Tuning a nanobody against a DUF4258 protein

The target is a DUF4258 domain-containing protein from Rhodospirillaceae, or possibly one domain of it.

Target sequence: MARRNVPTPIFPAHTKRLHALVSAHDCGFKYTFHALEEMTKADILRNDVEYVLRRATVQKVEQNQFEETWNCVGSDMDERRLEIVVVAYEREIKIKIITAWVRRP

The binder is a nanobody, a single antibody domain with loops called CDR1, CDR2 and CDR3.

Starting design: QVQLVESGGGLVQAGDSLRLSCAASGRTDDIDIMGWFRQAPGKERERVASIDAFFSKTDYADSVKGRFTISRDNAKRTLYLQMNTLKPEDTAVYYCAAIGPSREVYWGQGTQVTVSS

The two are predicted to dock like this:
């Protein structure tokens, strides 16, 4: 059976906003305690997260009672596919990292 | 698991002040946002105020801006809502809420605030 070559859905407007935010010179990156725990388990460094987010596409957008989260997907310098869940604070030029993991092929 | 317990509600006159408290217990290390919501009879629950400890960022509903102040005492694991210049339209059940690391939302039982003319 031939594999279906259908692009994974992306959010182009959110992707542009992500790149504009994380490319700002003074963008503040903050990590929740949970994010740091999950990153340690997966050998994901803060530099990996920053590298990936500059090139990632937003693949999911969810809203809860407090905040909107974006699932950002991209490759790190070691060609691992990472998924990183973030909250963007665009006015404050800050981004909160909620969790990160290595995607399975 | 996080437990939230509100206190400080009651019956007051228009123009009065009240201070609500919310005590958090359990696994509170992972809470990064807390807030107050309210629900008046026949209306949907609405966000009143929230505080994000990472950026010391507070946010307020337009209807309470300038009158209400949210604050958090991390040492006491307590969230406060100072409500000044209360109006009859502020009458509602007020709920404390907190968001955990997996984005699950924890709710308190609610405390009634009634503001008479």
């Amino acid at each position: 059976m031939a594999r279906r070559n259908v692009p994974t859905p992306i959010f182009p407007a959110h992707t542009k906003r992500l790149h504009a935010l994380v490319s700002a010179h003074d963008c503040g990156f903050k990590y929740t305690f949970h994010a740091l725990e999950e990153m340690t388990k997966a050998d994901i460094l803060r530099n990996d997260v920053e590298y990936v987010l500059r090139r990632a596409t937003v693949q999911k957008v969810e809203q809860n009672q407090f905040e909107e989260t974006w699932n950002c997907v991209g490759s790190d310098m070691d060609e691992r596919r990472l998924e990183i869940v973030v909250v963007a604070y665009e006015r404050e030029i800050k981004i909160k990292i909620i969790t990160a993991w290595v995607r399975r092929p | 698991q996080v437990q939230l317990v509100e206190s400080g509600g009651g019956l007051v006159q228009a123009g009065d002040s009240l201070r609500l408290s919310c005590a958090a217990s359990g696994r509170t290390d992972d809470i990064d946002i807390m807030g107050w919501f309210r629900q008046a009879p026949g209306k949907e629950r609405e966000r009143v105020a929230s505080i994000d400890a990472f950026f010391s960022k507070t946010d307020y509903a337009d209807s309470v801006k300038g009158r209400f102040t949210i604050s958090r005492d991390n040492a006491k694991r307590t969230l406060y809502l100072q409500m000044n210049t209360l109006k009859p339209e502020d009458t509602a059940v007020y709920y404390c809420a907190a968001i955990g690391p997996s984005r699950e939302v924890y709710w308190g039982q609610g405390t009634q605030v009634t503001v008479s003319s």

Numbering is sequential along each chain and follows no antibody scheme. The target's site includes strand residues such as Lys30, Tyr89, Lys96 and Ile98, helix residues His34 and Glu92, and loop residues Thr32 and Asn64 through Glu67. None of these binders has been made or tested, so every structure and binding effect here is a prediction.

Each mutant is built from the best design so far and compared with it. Mutations are always in the binder.

What's the predicted binding outcome of D52S? In CDR2, Asp52 forms a hydrogen bond with target Tyr89 and a salt bridge with target Lys96.

Result: A reduction. The model cannot place this mutant reliably. Serine is shorter and uncharged, so losing the charge pair with the lysine is a likely cause.

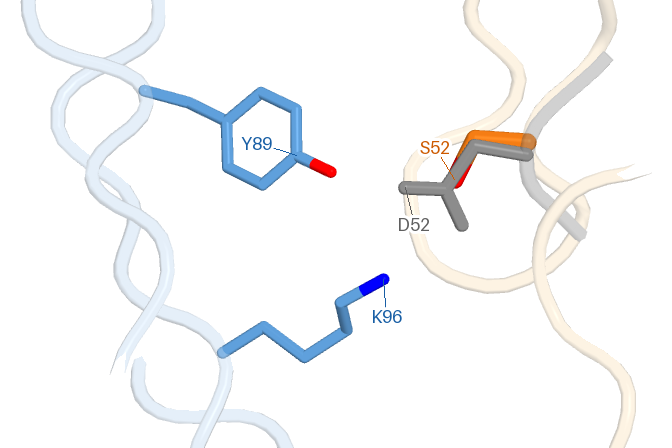
D52S near target Tyr89 and Lys96, with the old side chain gray, the new one orange and target residues blue. The close-ups each come from a single predicted structure, whose polar contacts are dashed; the discussion ignores those that don't recur across predictions.

Is it true that F54I/R103A would leave binding unaffected? Phe54 in CDR2 rests against target Thr32. Arg103 in CDR3 pairs with target Glu67 and touches Ile98, though it also lies near the like charge of Lys96.

Result: No, predicted binding drops, and the placement becomes uncertain. Alanine cannot form the salt bridge, but either mutation could be responsible.

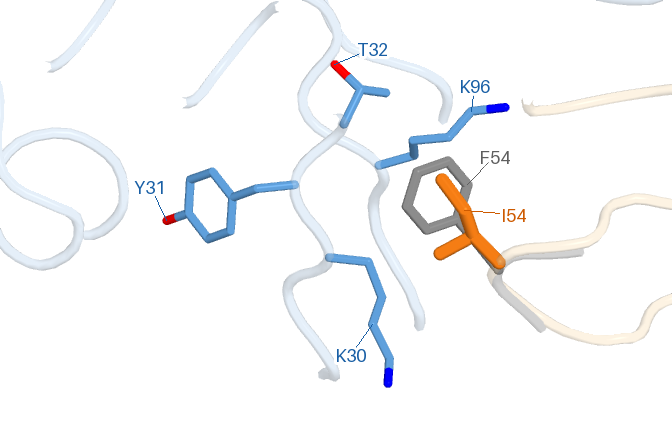
F54I beside target Lys30, Tyr31, Thr32 and Lys96.

In what direction, if any, would A97F/R103P move binding? Ala97 in CDR3 sits against target Phe66, and Arg103 bridges to target Glu67.

Result: Downward, by prediction, with no dependable binding geometry. Phenylalanine may crowd the target's ring, while proline removes a charge and constrains the loop.

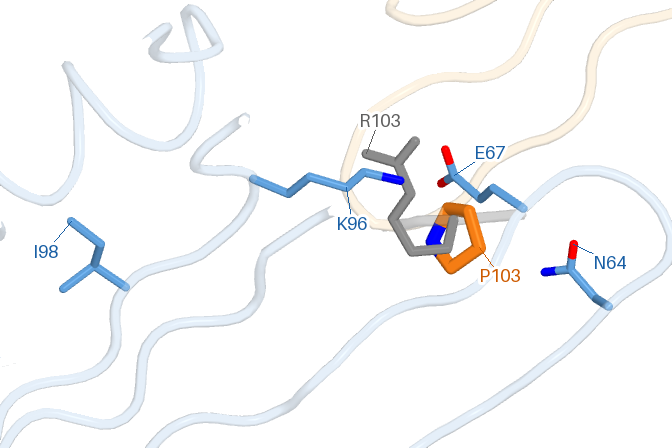
R103P near target Asn64, Glu67, Lys96 and Ile98.

What's D52I/F54G likely to do to binding? In CDR2, Asp52 engages target Tyr89 and Lys96, and Phe54 meets target Thr32.

Result: Likely diminish it. The modelled complex is unreliable. Losing the aspartate's charge again coincides with a decline, although glycine may also loosen the loop.

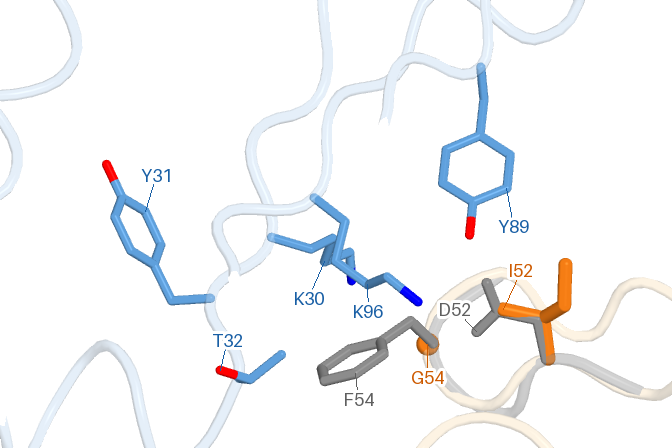
D52I/F54G laid onto the earlier design's pose, near target Thr32, Tyr89 and Lys96.

Would F54H make the binder better? It swaps the CDR2 ring lying against target Thr32 for a smaller, more polar one.

Result: Probably not; predicted binding looks about the same. His54 touches target Phe33 instead, suggesting that phenylalanine offers nothing special here. The starting design stays the best so far.

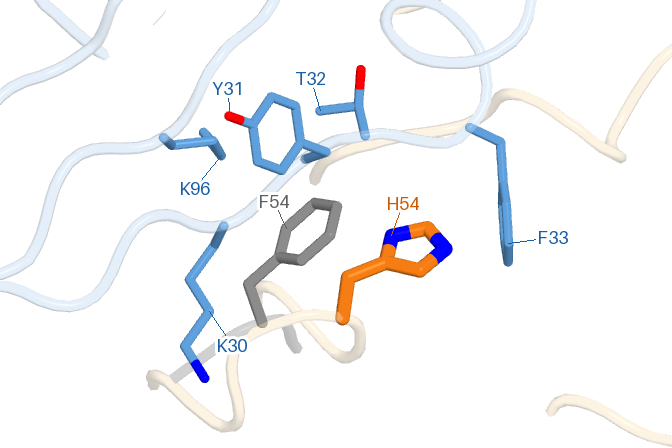
F54H beside target Thr32 and Phe33.

What's the computed binding outcome of M34A/G35Y? Both CDR1 residues only graze target Phe66.

Result: A reduction, and the binder has no clear placement. Such light contacts explain little. Methionine here usually faces the nanobody's core, so removing it may disturb the fold, and tyrosine may not fit where glycine was.

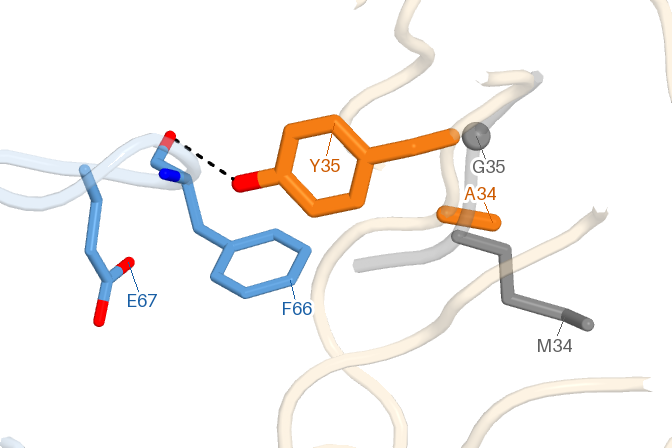
M34A/G35Y near target Phe66 and Glu67.

Is it true that A97I/P101L would leave binding unaffected? In CDR3, Ala97 touches target Phe66 and Pro101 touches target His34.

Result: No, binding is predicted to fall, and the model settles on no trustworthy arrangement. Both mutants that enlarge Ala97 fare worse, hinting at tight space, though each carries a second change.

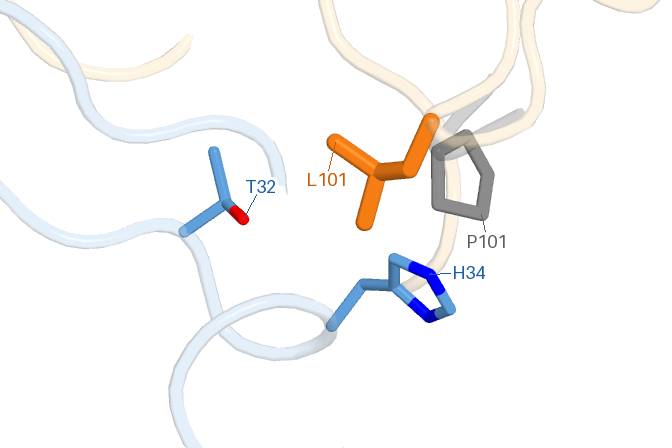
P101L beside target Thr32 and His34.

Which way, if any, would F55Y/R103N move binding? Phe55 in CDR2 lies among target Lys30, Tyr89, Lys94 and Lys96, while Arg103 pairs with target Glu67.

Result: Downward in the model, with the docking left in doubt. The added hydroxyl may be hard to accommodate, and asparagine lacks arginine's reach and charge.

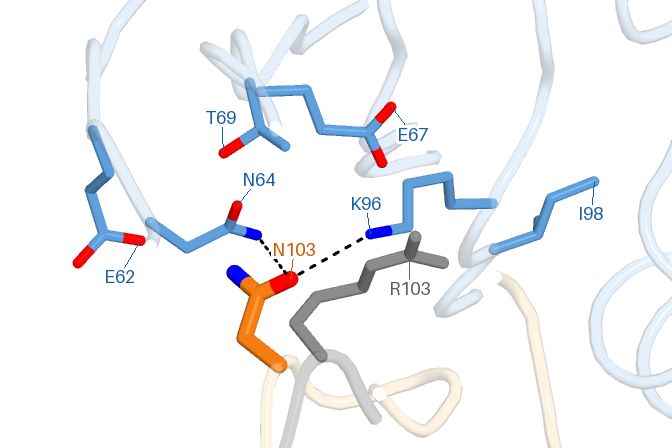
R103N near target Glu67, Thr69, Lys96 and Ile98.

What's F54D/P101Y likely to do to binding? Phe54 in CDR2 contacts target Thr32, and Pro101 in CDR3 contacts target His34.

Result: Likely enhance it, by a large margin. Asp54 touches target Thr32 and Phe33 and hydrogen-bonds to the latter's backbone, while Tyr101 spans target Thr32 and His34. Binder Ile33 gains target Glu67, and binder Ile99 gains target Asn64. Meanwhile Asp52 loses its hydrogen bond to target Tyr89, and Phe55 leaves target Tyr89 and Lys94.

A small polar residue and a broad ring plausibly fit this patch better, though their shares cannot be separated. Both carry forward in the new best design so far.

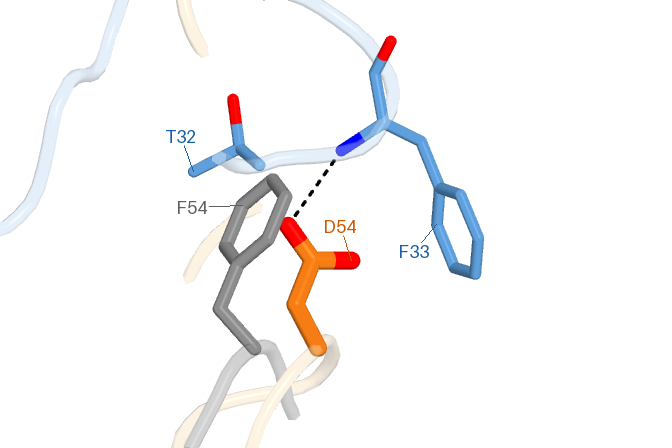
F54D beside target Thr32 and Phe33, with the old binder laid onto the new pose.

Would D54Y make the binder better? Asp54 touches target Thr32 and Phe33 and hydrogen-bonds to the Phe33 backbone.

Result: Probably not; the prediction looks worse. Tyr54 spreads across target Lys30 through Phe33 but lacks the hydrogen bond. Touching more residues does not ensure a better fit, and this spot seems to prefer something compact.

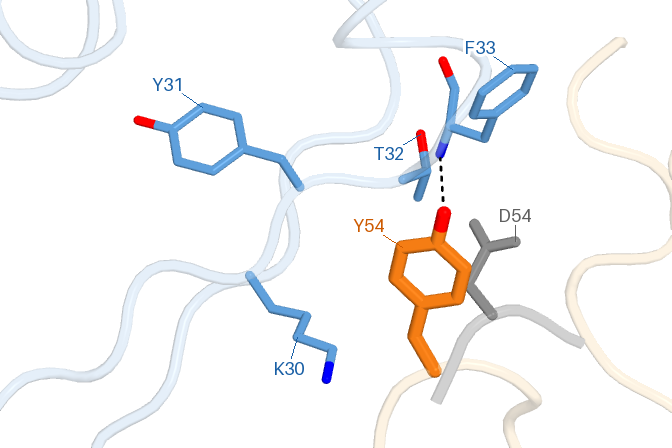
D54Y beside target Lys30, Tyr31, Thr32 and Phe33.

What's the predicted binding outcome of I33Y/A98Y? Ile33 in CDR1 lies against target Phe66 and Glu67, and Ala98 in CDR3 just brushes target Phe66.

Result: A large reduction, with no credible placement. The added rings may overfill the space around the target's phenylalanine or distort the binder's loops.

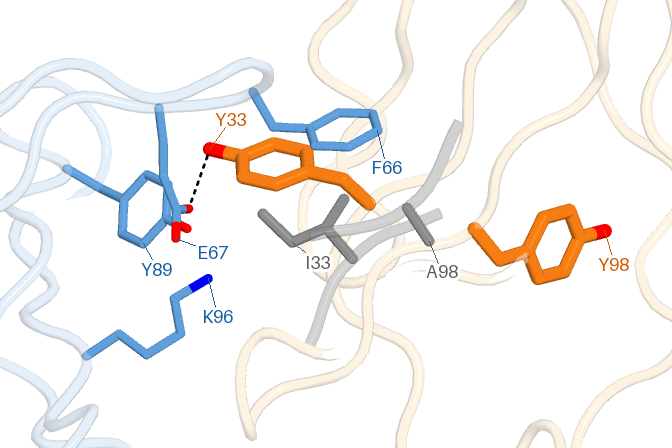
I33Y/A98Y near target Phe66 and Glu67.

Is it true that F55W/R103H would leave binding unaffected? Phe55 now contacts target Lys30, Tyr31 and Lys96, and Arg103 bridges to target Glu67.

Result: No, predicted binding drops sharply. Trp55 finds no lasting contact, and His103 hydrogen-bonds to target Glu62 in place of the bridge. Binder Asp52 loses its salt bridge to target Lys96, although binder Asp32 gains one to target Lys94. Tryptophan may be too bulky, and the lost charge pairs probably cost something too.

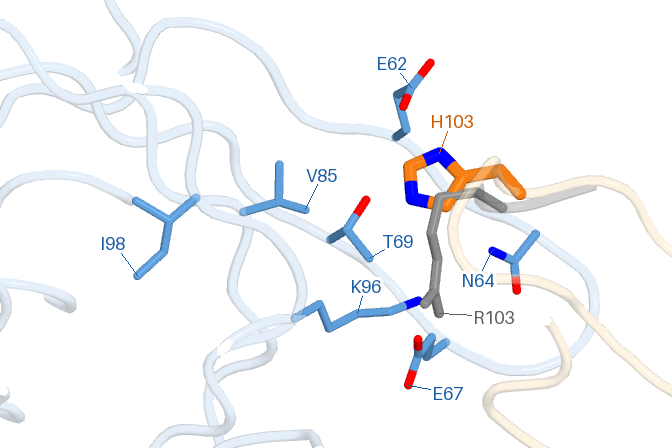
R103H near target Glu62, Asn64 and Glu67.

In what direction, if any, would D54T/I99L move binding? Asp54 contacts target Thr32 and Phe33, backbone hydrogen bond included. Ile99 in CDR3 touches target Asn64 and Phe66.

Result: Upward, by prediction. Thr54 sits against target Thr32 and Lys96, Leu99 extends its contacts to target Glu67, and Phe55 regains target Tyr89. The backbone hydrogen bond is gone, so it appears dispensable. Snugger packing may explain the gain, but neither mutation is tried alone. Both join the best design so far.

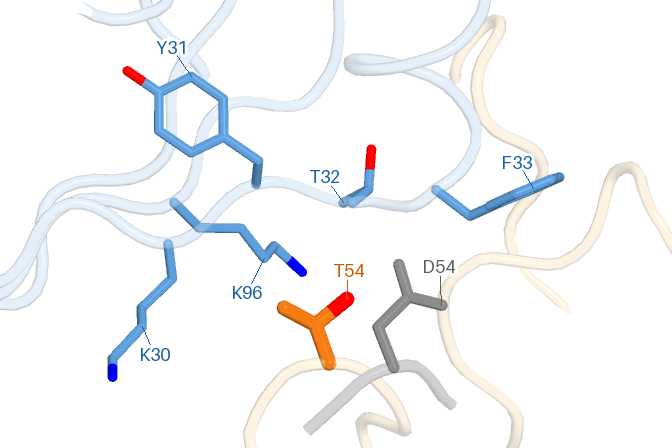
D54T near target Thr32, Phe33 and Lys96.

What's K57R/V105F likely to do to binding? Lys57 in CDR2 forms a salt bridge with target Glu92, and Val105 in CDR3 touches target Phe66.

Result: Likely diminish it greatly. Arg57 keeps the bridge and adds target Tyr89, and Phe105 meets target Gln65 and Phe66. However, binder Ala97 loses target Phe66, and Leu99 loses target Asn64 and Glu67. The new ring may be wedging the target's loop away from its other partners.

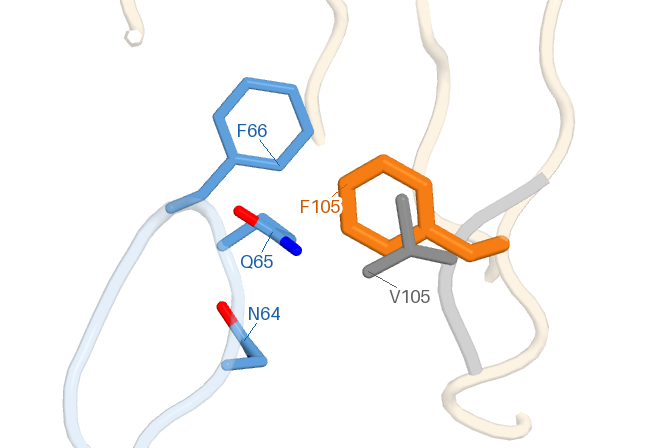
V105F beside target Asn64, Gln65 and Phe66.

Would K57S/Y101F make the binder better? Lys57 pairs with target Glu92, while Tyr101 lies across target Thr32, His34 and Ile98.

Result: Probably not; modelled binding looks essentially unchanged. Ser57 makes no persistent contact, and Phe101 keeps target Thr32 and His34 but not Ile98. Thr54 slips off target Lys96 and Phe55 off target Tyr89, while Asp52 no longer sits near the like charge of target Glu67. Unless these effects cancel, neither the salt bridge nor the tyrosine hydroxyl matters much. The mutant is not kept.

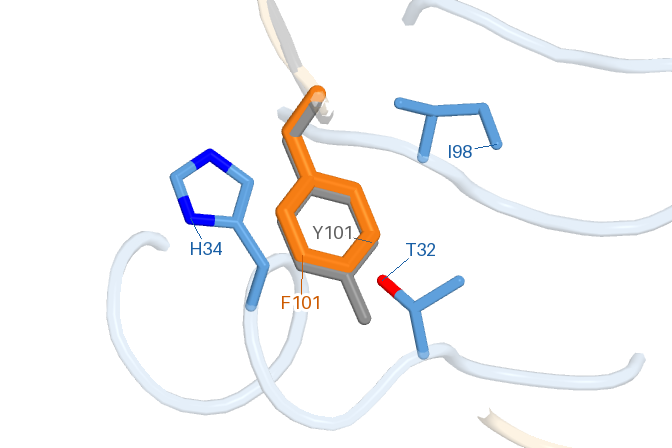
Y101F beside target Thr32, His34 and Ile98.

What's the predicted binding outcome of D32G/Y101R? Asp32 in CDR1 bridges to target Lys96 while lying near the like charge of Glu67. Tyr101 covers target Thr32, His34 and Ile98.

Result: A large reduction. Gly32 loses steady contact with the target. Arg101 keeps target His34 and pairs with Glu37, and binder Arg103 switches from target Glu67 to Glu62. The new salt bridges apparently cannot make up for the lost ones and the missing ring.

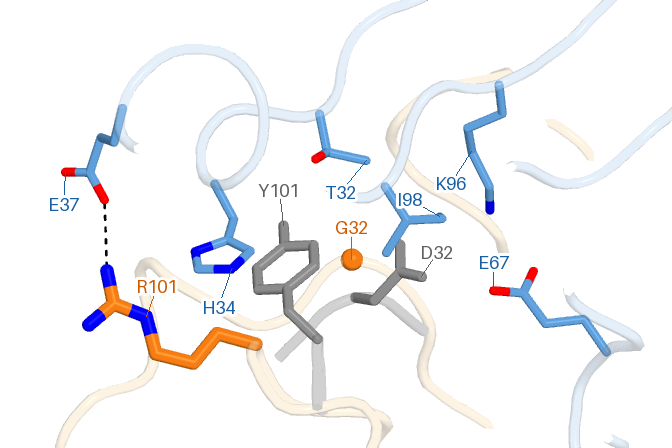
D32G/Y101R near target His34, Glu37, Glu67 and Lys96.

Is it true that A98D would leave binding unaffected? This CDR3 alanine makes only glancing contact with target Phe66.

Result: No, computed binding falls steeply, and the binder's position becomes uncertain. So slight a contact does not explain that. The side chain may face inward, where a charge would be costly and could unsettle CDR3.

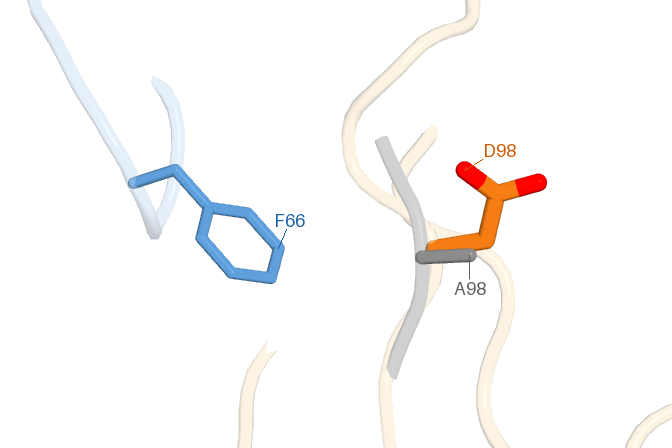
A98D laid onto the earlier design's pose, near target Phe66.

Which way, if any, would F55L move binding? At this point, Phe55 in CDR2 touches target Lys30, Tyr89, Lys94 and Lys96.

Result: Upward, in the model. Leu55 keeps all those neighbors except Lys94. A smaller hydrophobic side chain may nestle better between the tyrosine ring and the lysines' carbon chains, consistent with the declines in mutants carrying larger rings here. Leucine is kept.

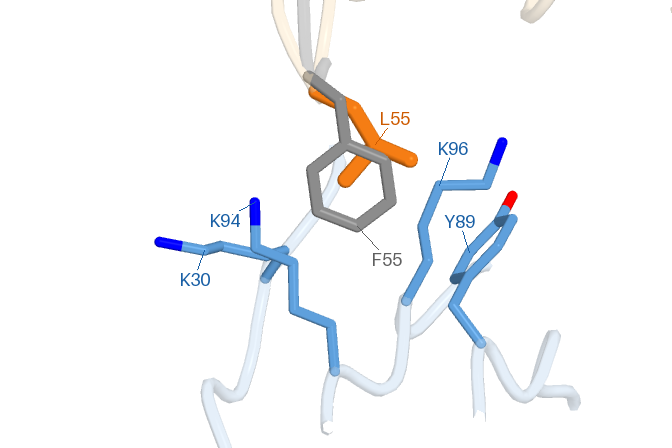
F55L among target Lys30, Tyr89, Lys94 and Lys96.

The best design overall is the starting nanobody with F54T/F55L/I99L/P101Y. It is predicted to bind far better than the start, and its interface is modelled with confidence.

Final design: QVQLVESGGGLVQAGDSLRLSCAASGRTDDIDIMGWFRQAPGKERERVASIDATLSKTDYADSVKGRFTISRDNAKRTLYLQMNTLKPEDTAVYYCAALGYSREVYWGQGTQVTVSS

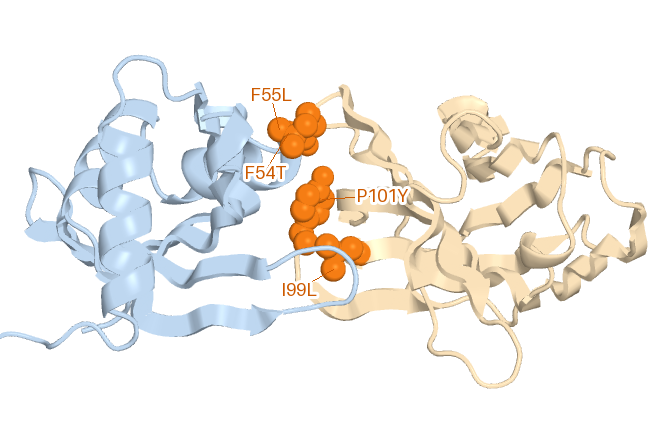
The final complex, with the target pale blue, the binder pale orange and side chains that differ from the start as orange spheres.

The predictions favor a close, uncrowded fit around target Phe66, supplied by binder Ile33, Phe37, Ser50, Ala97, Leu99 and Val105, with the framework's Phe37 and Trp107 meeting target Gln65. They favor keeping binder Asp32 and Asp52 opposite target Lys96, and binder Arg103 opposite target Glu67, although only Asp52 is changed on its own. The bridge from binder Lys57 to target Glu92 looks optional.

Elsewhere, the predictions favor a compact polar residue at binder position 54 beside target Thr32, a medium hydrophobic one at 55 against target Tyr89, and an aromatic ring at 101 over target Thr32 and His34. They argue against a charge at binder position 98 and, less certainly because those mutations come in pairs, against added bulk at 33, 35, 55, 97, 98 and 105.